Q: The target is the bacterial phosphohistidine phosphatase SixA: MKKLYLVRHAKSSWDNPDFSDFDRPLNKRGKHDAPFMGKLLKKENVKPDLIYSSPAVRAITTAQIFADELDYPKKKIVESISIYESGIKELEEIVQKISEEHKSVLIFGHNPALTSFANHLGNKFIDNVPTCAVVGIEFDVKNWKQVEHGTGKTFMFDFPKKYFQK

The starting nanobody, numbered sequentially along its chain, is: QWQLVESGGGLVQAGGSLRLSCTASGFTFSIYIMGWYRQTAGNEREWVAFIFSNGSTLYADSVKGRFTISRDNAKNTVYLQMNSLKPEDTAVYYCAAIHFSGYIFTQYWGQGTPVTVSS

Predicted starting complex, target first:
């Protein structure tokens, strides 16, 4: 059983117009949401053996916070620029090339690609993947290369808004 | 039938301390995330603190260093120790119990306990 966790980066700031999109940092809410979601994954016994992230500041920062909460070495996070400018095809190629030693993989990325990819792989419709949401999809396949359209079973979808916006 | 009952609210001077309690029944307390929220008139409920089933905690910036959340699973009770209280801490404080498993999200609310911090 292979498990893939798709994570949209935590909420970022638009307060400083001098930042490029690539360099936009997490805002105050994002800095609180990310450790919360990391602790939630820890509670669910999520133990990643591979973390991919977009190198955009908001994504890699989110990934580093999750890594800390999940006892994953931040230096082992694999950054891939193709996640930053991705569509379904690019994300699928990344997943299909995962080494077979890995069984529990996190990918930190962006919308709209993450929402589209979750629906492409899984068996449950997700209208929108909110900031800092986690979508867990499991695959009963021998190889990561066999991961393709409709091969996944979506078993988790959670996000900070459920807990904080009352 | 589940129940969450808050107690310990009241009137306190600025700089003072207060301890809130919330006793749970009708569900398996030990597997729930327990939390405190607060609400002032005319505003949405604001998150204050969470304590996870494994004992880890998280606090809102406005209360960090002043408030401490704790739980006693033997008594099905969550506590909020509030120190160095400020007038802006005046609110109705609500206990919450949250459980998430897969797609199933369960959230219970207490009735609230008022806290007033006088200047």
């Amino acid at each position: 059983m292979k498990k893939l966790y798709l994570v949209r980066h935590a909420k970022s700031s638009w307060d400083n117009p001098d930042f490029s999109d690539f360099d936009r940092p997490l805002n105050k809410r994002g800095k609180h949401d990310a450790p919360f979601m990391g602790k939630l994954l820890k509670k669910e016994n999520v133990k990643p053996d591979l973390i991919y992230s977009s190198p955009a500041v908001r994504a890699i920062t989110t990934a580093q916070i999750f890594a800390d909460e999940l006892d994953y070495p931040k230096k082992k996070i694999v950054e891939s620029i193709s996640i930053y400018e991705s569509g379904i095809k690019e994300l699928e190629e990344i997943v299909q090339k995962i080494s077979e030693e890995h069984k529990s993989v996190l990918i930190f990325g962006h919308n709209p690609a993450l929402t589209s990819f979750a629906n492409h792989l899984g068996n449950k419709f997700i209208d929108n993947v909110p900031t800092c949401a986690v979508v867990g999809i499991e695959f009963d396949v021998k190889n990561w290369k066999q991961v393709e359209h409709g091969t996944g079973k979506t078993f988790m979808f959670d996000f900070p808004k459920k807990y904080f916006q009352k | 039938q589940w129940q969450l009952v808050e107690s310990g609210g009241g009137l306190v001077q600025a700089g003072g301390s207060l301890r809130l309690s919330c006793t749970a029944s009708g569900f398996t307390f030990s597997i729930y995330i327990m939390g405190w929220y607060r609400q002032t008139a005319g505003n949405e409920r604001e998150w204050v603190a969470f304590i996870f089933s494994n004992g880890s905690t998280l606090y809102a910036d406005s209360v960090k260093g002043r408030f401490t959340i704790s739980r006693d699973n033997a008594k099905n009770t969550v506590y909020l120790q509030m120190n160095s209280l400020k007038p802006e801490d005046t609110a109705v404080y609500y206990c919450a119990a949250i459980h998430f498993s897969g797609y199933i999200f369960t959230q219970y609310w207490g009735q609230g306990t008022p806290v007033t911090v006088s200047s």

A: However plausible they look, the structures and binding effects here are predictions, not measurements.

Q: Is a variant with binder substitutions L58->F and F100->G expected to keep, gain or lose binding?

A: It is predicted to gain a great deal, and becomes the baseline. F58 lies against target F36 and K39, as leucine does, but offers a broader aromatic face. G100 gives up packing on target M156 and D158. Binder S56 now meets target K39 and binder H99 hydrogen-bonds to target K43, while binder R45 loses its backbone bond to target K166. Neither substitution can be credited alone.

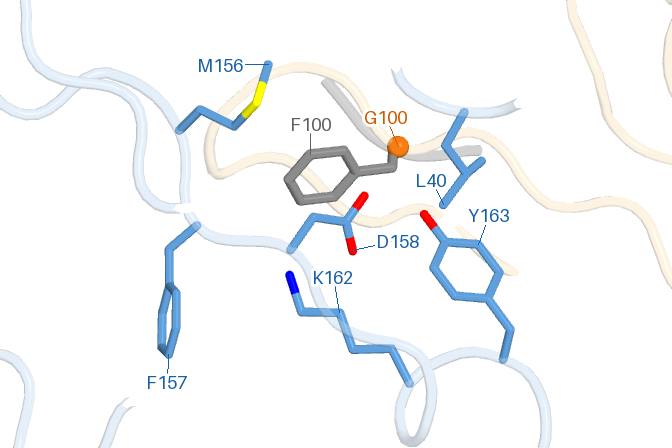
F100->G near target M156, D158 and Y163, with the old side chain gray, the new orange and target residues blue. Throughout, dashed lines are the polar contacts of just the one model drawn; a bond that most other predictions lack is treated as absent in the text.

Q: How would you characterise the impact of S101->R on the bound state?

A: The modelled complex is strongly destabilised. Serine only grazes target E44, and arginine only grazes target F155, so the contacts do not explain the loss.

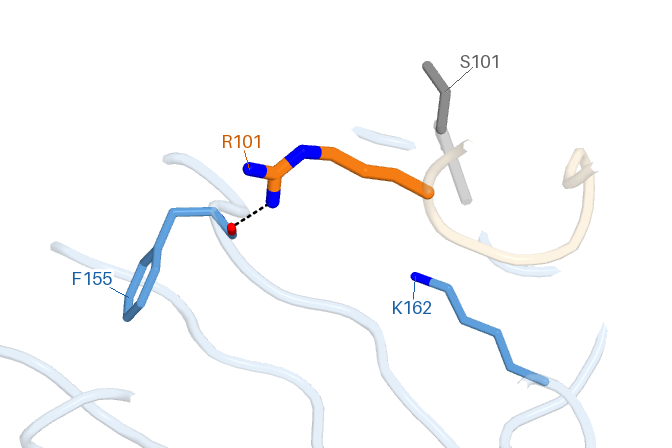
S101->R near target F155 and K162, with the old binder overlaid on the new pose.

Q: Do F52->Y and G102->M together raise, lower or preserve binding?

A: They lower predicted binding sharply. In the baseline, F52 nestles against target F36, K39 and L40, while G102 skims target E44 and F155 to F157. The variant cannot be placed reliably, and the added hydroxyl, the added bulk or both could be responsible.

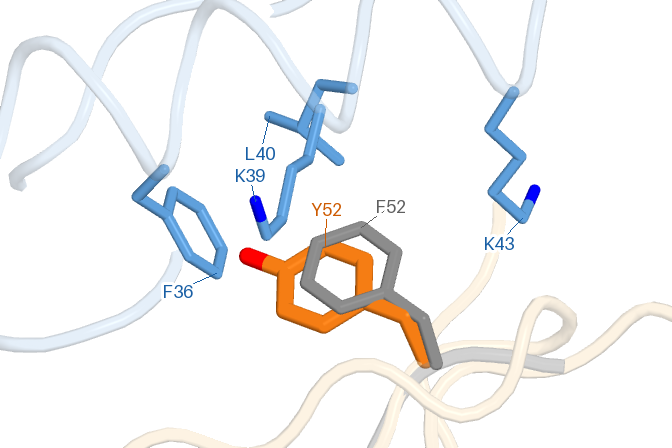
F52->Y overlaid on the baseline pose, with target F36, K39, L40 and K43.

Q: Does F58->A strengthen the binder's hold?

A: No, predicted binding is much weaker. Alanine loses the ring's contact with target F36 and K39, suggesting that this position needs a large hydrophobic side chain to reach the helix.

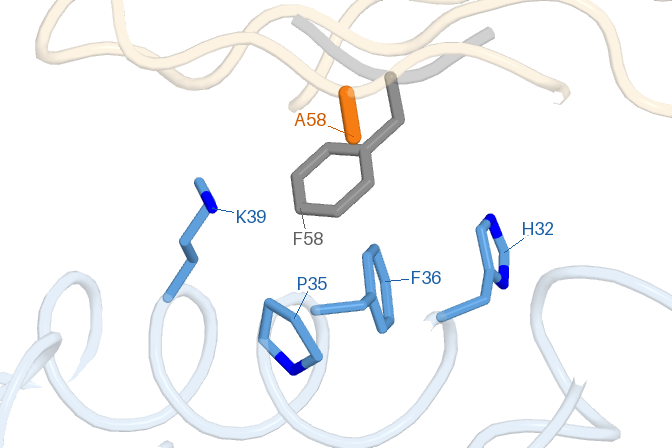
F58->A beside target H32, P35, F36 and K39.

Q: Should F52->R be expected to keep, gain or lose binding?

A: A large loss is expected, and no dependable pose emerges. A charged, flexible arginine is probably a poor replacement for a ring covering target F36 and L40, especially beside the target's positive K39.

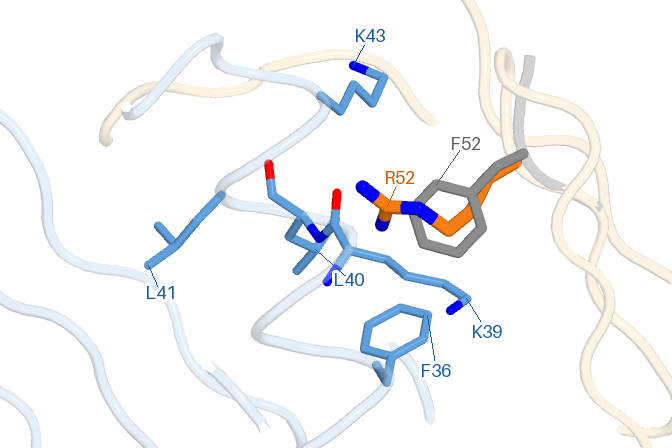
F52->R overlaid on the baseline pose, with target F36, K39, L40 and K43.

Q: What does S56->G do to the bound state?

A: It is greatly destabilised in the prediction. Serine rests on target K39, which glycine hardly reaches. That seems little to lose for so large an effect, so extra flexibility in CDR2 may contribute.

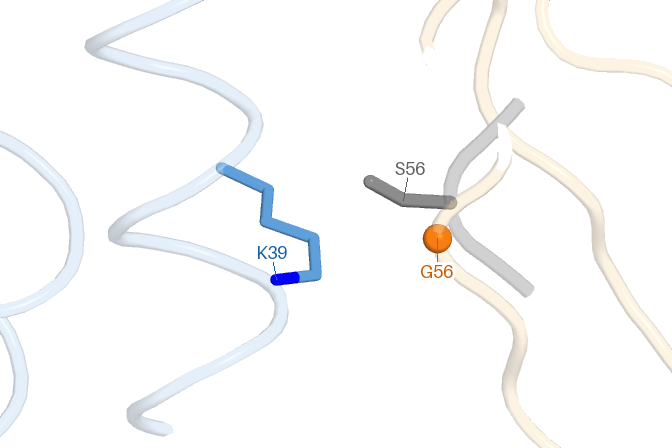
S56->G beside target K39.

Q: Does I31->E raise, lower or preserve binding?

A: It lowers predicted binding. The backbone hydrogen bond from I31 to target K43 fades to a marginal contact, and binder H99 loses its bond to the same lysine. Glutamate forms no salt bridge in return.

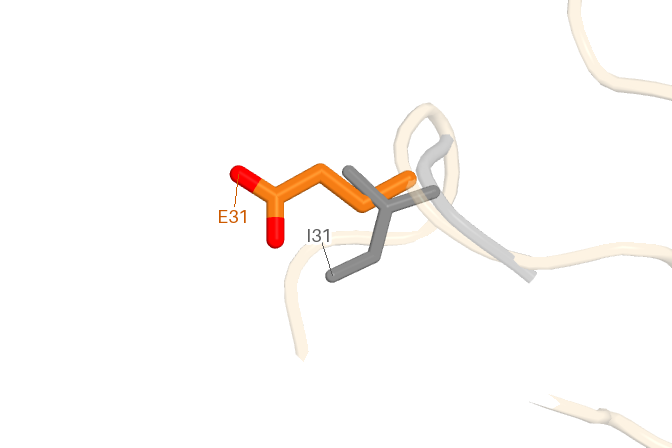
I31->E, with no target residue near enough to be drawn.

Q: Does Q107->E tighten the hold on the target?

A: No, predicted binding stays roughly level, and the baseline keeps glutamine. A hydrogen bond to target K166 becomes a salt bridge. The cost of drawing the charges out of water may cancel their attraction.

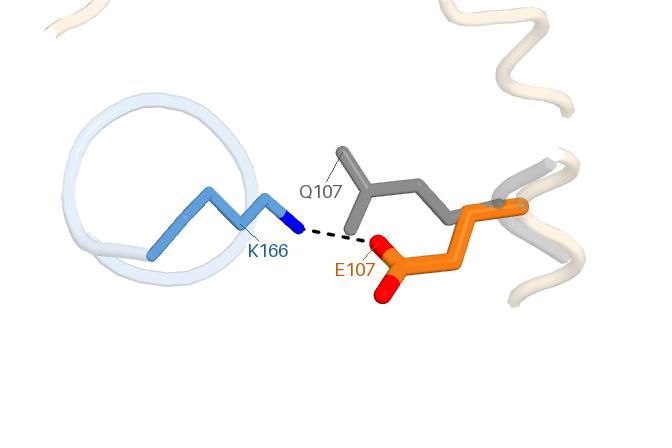
Q107->E beside target K166.

Q: Is Y103->D likely to keep, gain or lose binding?

A: It is predicted to lose heavily. Tyrosine lies across target K124 and the strand from T154 to F157, whereas the aspartate variant has no trustworthy pose. A short, charged group presumably cannot cover this largely hydrophobic patch.

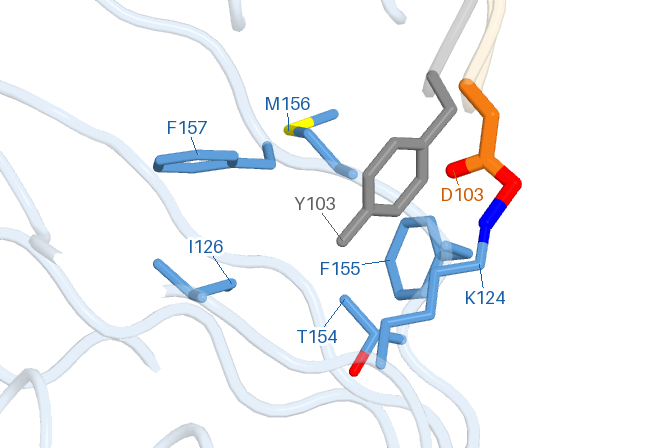
Y103->D with target K124, I126 and T154 to F157.

Q: How does F52->Q affect the bound state?

A: The computed complex is severely destabilised, with its arrangement left uncertain. Glutamine is neutral, so charge cannot be the whole problem at this position. The patch around target F36 and L40 appears to favor a nonpolar ring.

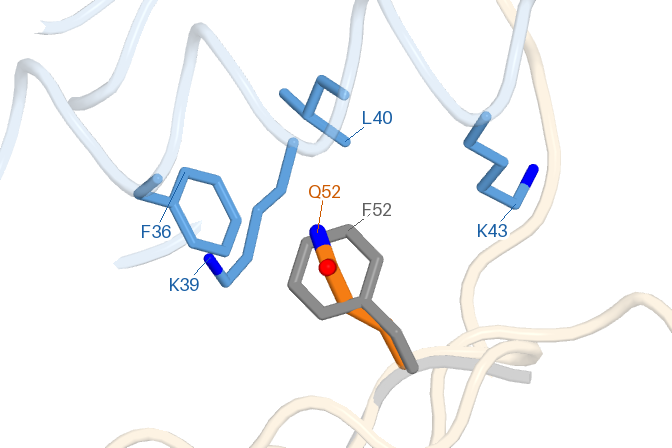
F52->Q overlaid on the baseline pose, with target F36, K39, L40 and K43.

Q: Indicate whether Y103->L raises, lowers or preserves binding.

A: It raises predicted binding and joins the baseline. Leucine keeps tyrosine's contacts with target K124 and T154 to F157. Backbone hydrogen bonds also form between binder L103 and target F155, and between binder G102 and target F157. The smaller hydrophobic side chain may let CDR3 settle closer to the strand.

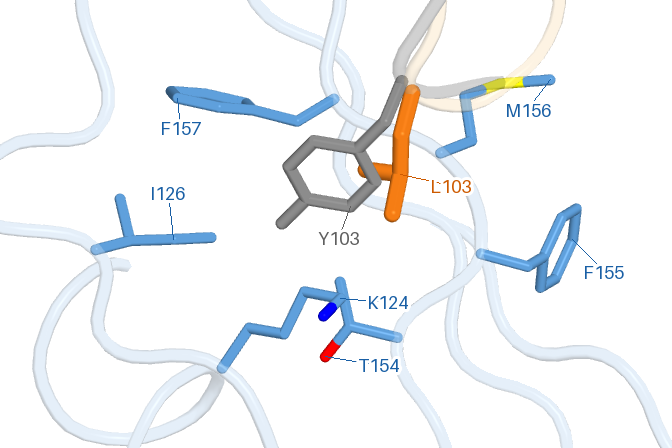
Y103->L with target K124, I126 and T154 to F157.

Q: Do S56->W and L103->W together strengthen binding?

A: No, it is predicted to be far weaker. W56 reaches target K42 as well as K39. W103 gains target I126 but leaves M156, and bonds to the target backbone at T154 instead of F155. Binder H99, S101 and G102 lose hydrogen bonds to target K43, E44 and F157, respectively. The bulk may displace CDR3, though the two tryptophans' effects cannot be separated.

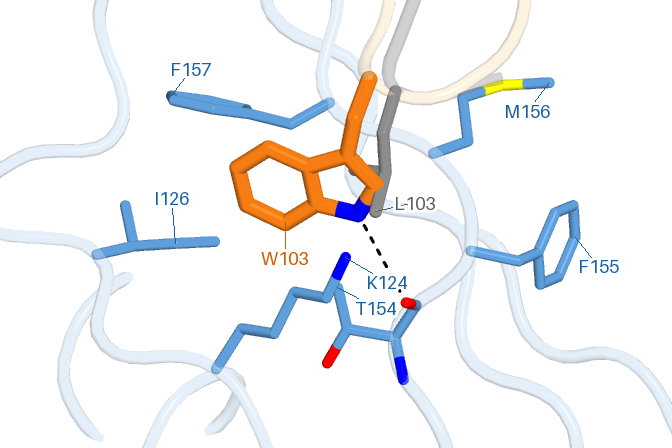
L103->W with target K124, I126 and T154 to F157.

Q: Would Y59->M with F105->G keep, gain or lose binding?

A: A large loss is predicted. Y59 merely brushes target H32, and methionine finds no lasting contact. F105 leans on target K162 and Y163, while glycine scarcely touches K162. Binder G102 also loses its backbone bond to target F157, and binder L103 leaves target M156. The missing F105 ring is a plausible cause, but is not tested alone.

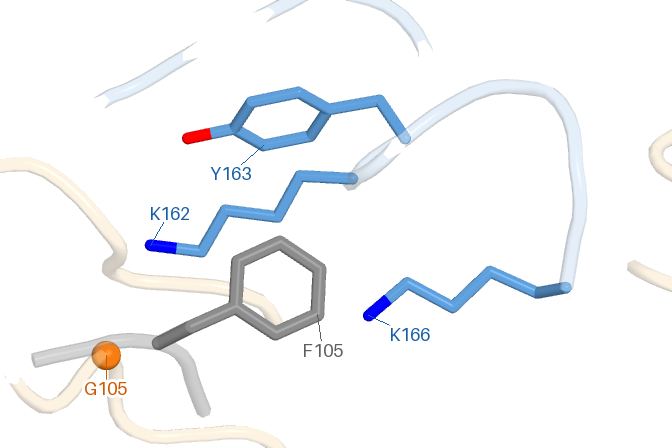
F105->G near target K162, Y163 and K166.

Q: How would you describe the effect of S53->D on the bound state?

A: The modelled complex is stabilised, and this variant becomes the baseline. Serine has no consistent partner, whereas aspartate rests against target K43. Their opposite charges probably help, although no salt bridge appears in this structure. The gain comes despite binder S101 and G102 losing hydrogen bonds to target E44 and F157.

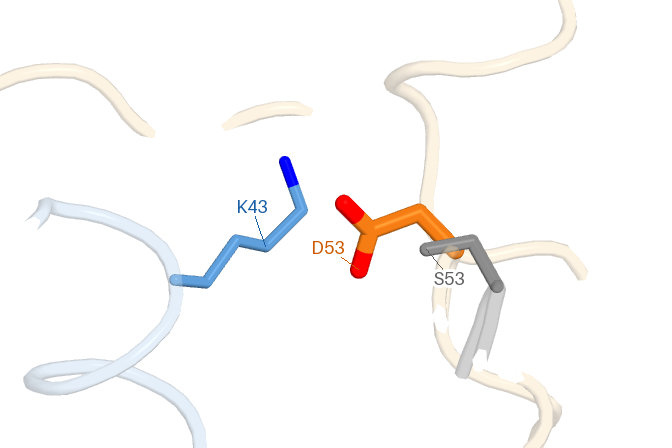
S53->D beside target K43.

Q: Does G102->D raise, lower or preserve binding?

A: It lowers computed binding. In this baseline, glycine's backbone hydrogen-bonds to target E44. Aspartate loses that bond and only skims target F155. Repulsion from E44 is possible, as is a loop shape that needs glycine.

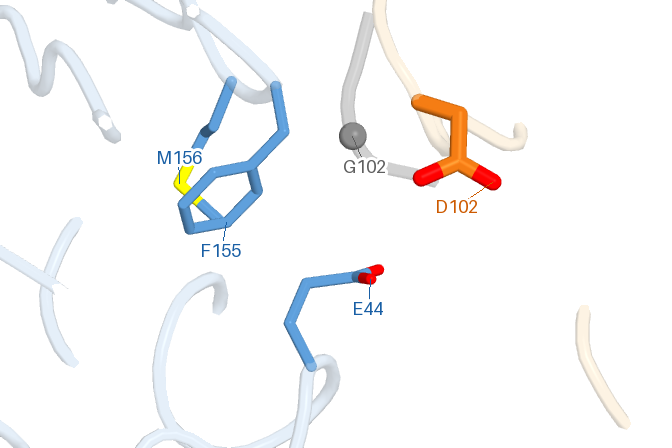
G102->D near target E44, F155 and M156.

Q: Does G102->M by itself strengthen the hold?

A: No, predicted binding weakens. Methionine trades the bond to target E44 for glancing contacts there and along target F155 to F157. Binder D53 gains a salt bridge to target K43, but binder H99 loses its bond to that lysine and binder L103 leaves target F157. Since neutral and acidic replacements both do worse, glycine's small size or backbone freedom probably matters.

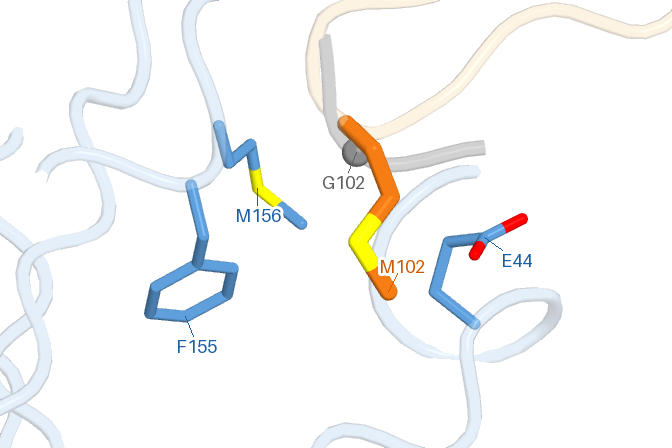
G102->M near target E44, F155 and M156.

Q: Is N54->D expected to keep, gain or lose binding?

A: It is expected to keep about the same binding, so the baseline stands. Asparagine has no stable contact, while aspartate forms a salt bridge with target K39. Binder S56 also bonds to that lysine. Target K43 gains packing from binder F52 and a salt bridge from binder D53, but loses its bond to binder H99. These added contacts bring no clear net benefit.

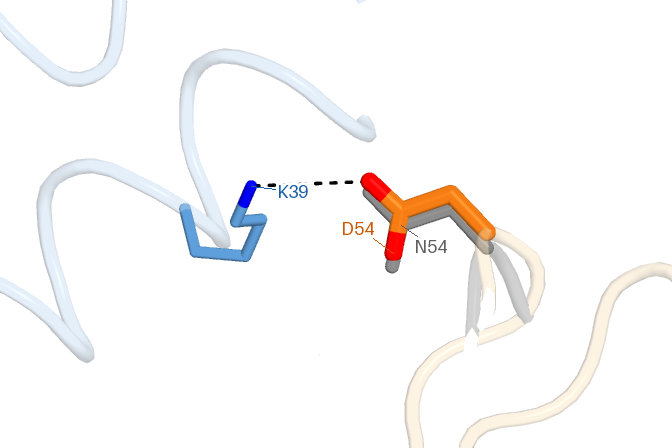
N54->D beside target K39.

Q: What is the impact of I98->Y on the bound state?

A: It is predicted to be destabilised. Both side chains sit against target Y163, so the larger ring finds no new partner. Target K43 again swaps its bond to binder H99 for a salt bridge with binder D53, but that also happens without penalty with N54->D, leaving the loss unexplained.

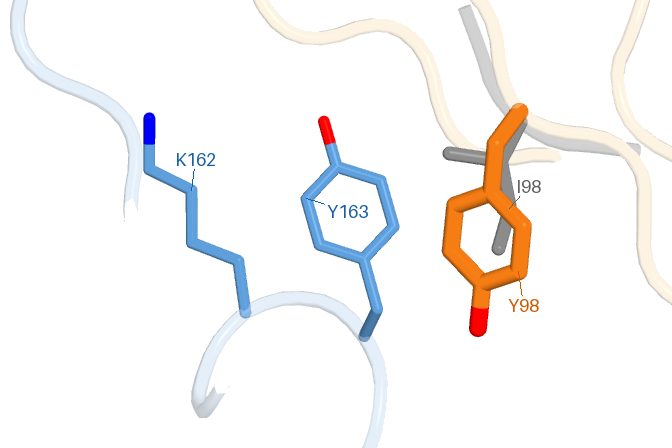
I98->Y near target K162 and Y163.

Q: Which design ranks highest overall?

A: The one carrying S53->D, L58->F, F100->G and Y103->L, which has a confidently modelled interface and is predicted to bind far better than the start: QWQLVESGGGLVQAGGSLRLSCTASGFTFSIYIMGWYRQTAGNEREWVAFIFDNGSTFYADSVKGRFTISRDNAKNTVYLQMNSLKPEDTAVYYCAAIHGSGLIFTQYWGQGTPVTVSS

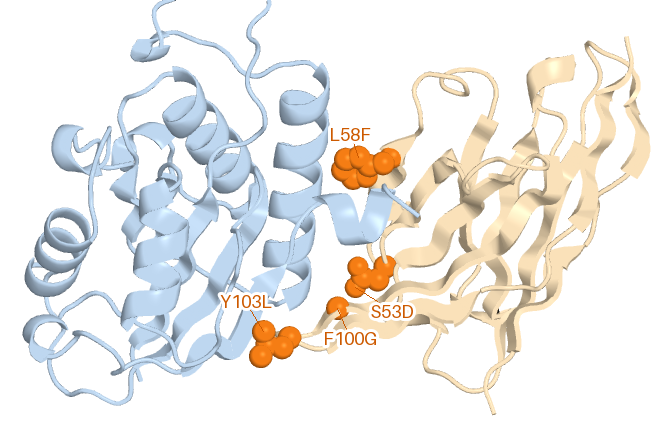
The whole final complex, with the target pale blue, the binder pale orange and side chains that differ from the start as orange spheres.

Q: What does this target want from a binder?

A: The predictions favor well-fitted hydrophobic side chains. Phenylalanines at binder positions 52 and 58 cover the target helix around F36 and K39, and leucine at binder position 103 lies along the target's T154 to F157 strand, pairing with its backbone. Binder W47, F50, I98 and F105 cover target K162 to F164, while binder Y37, Q107 and W109 meet target K166.

Around these patches, they favor binder D53, H99 and the I31 backbone engaging target K43, with serines at binder positions 56 and 101 and glycine at 102. Glycine at binder position 100 is supported only together with F58.

In the binder, they disfavor polar replacements at 52, aspartate at 103, trimming 56 or 58, glutamate at 31, and larger side chains at 98, 101 or 102. Extra salt bridges from 54 or 107 to the target's lysines leave predicted binding about where it is.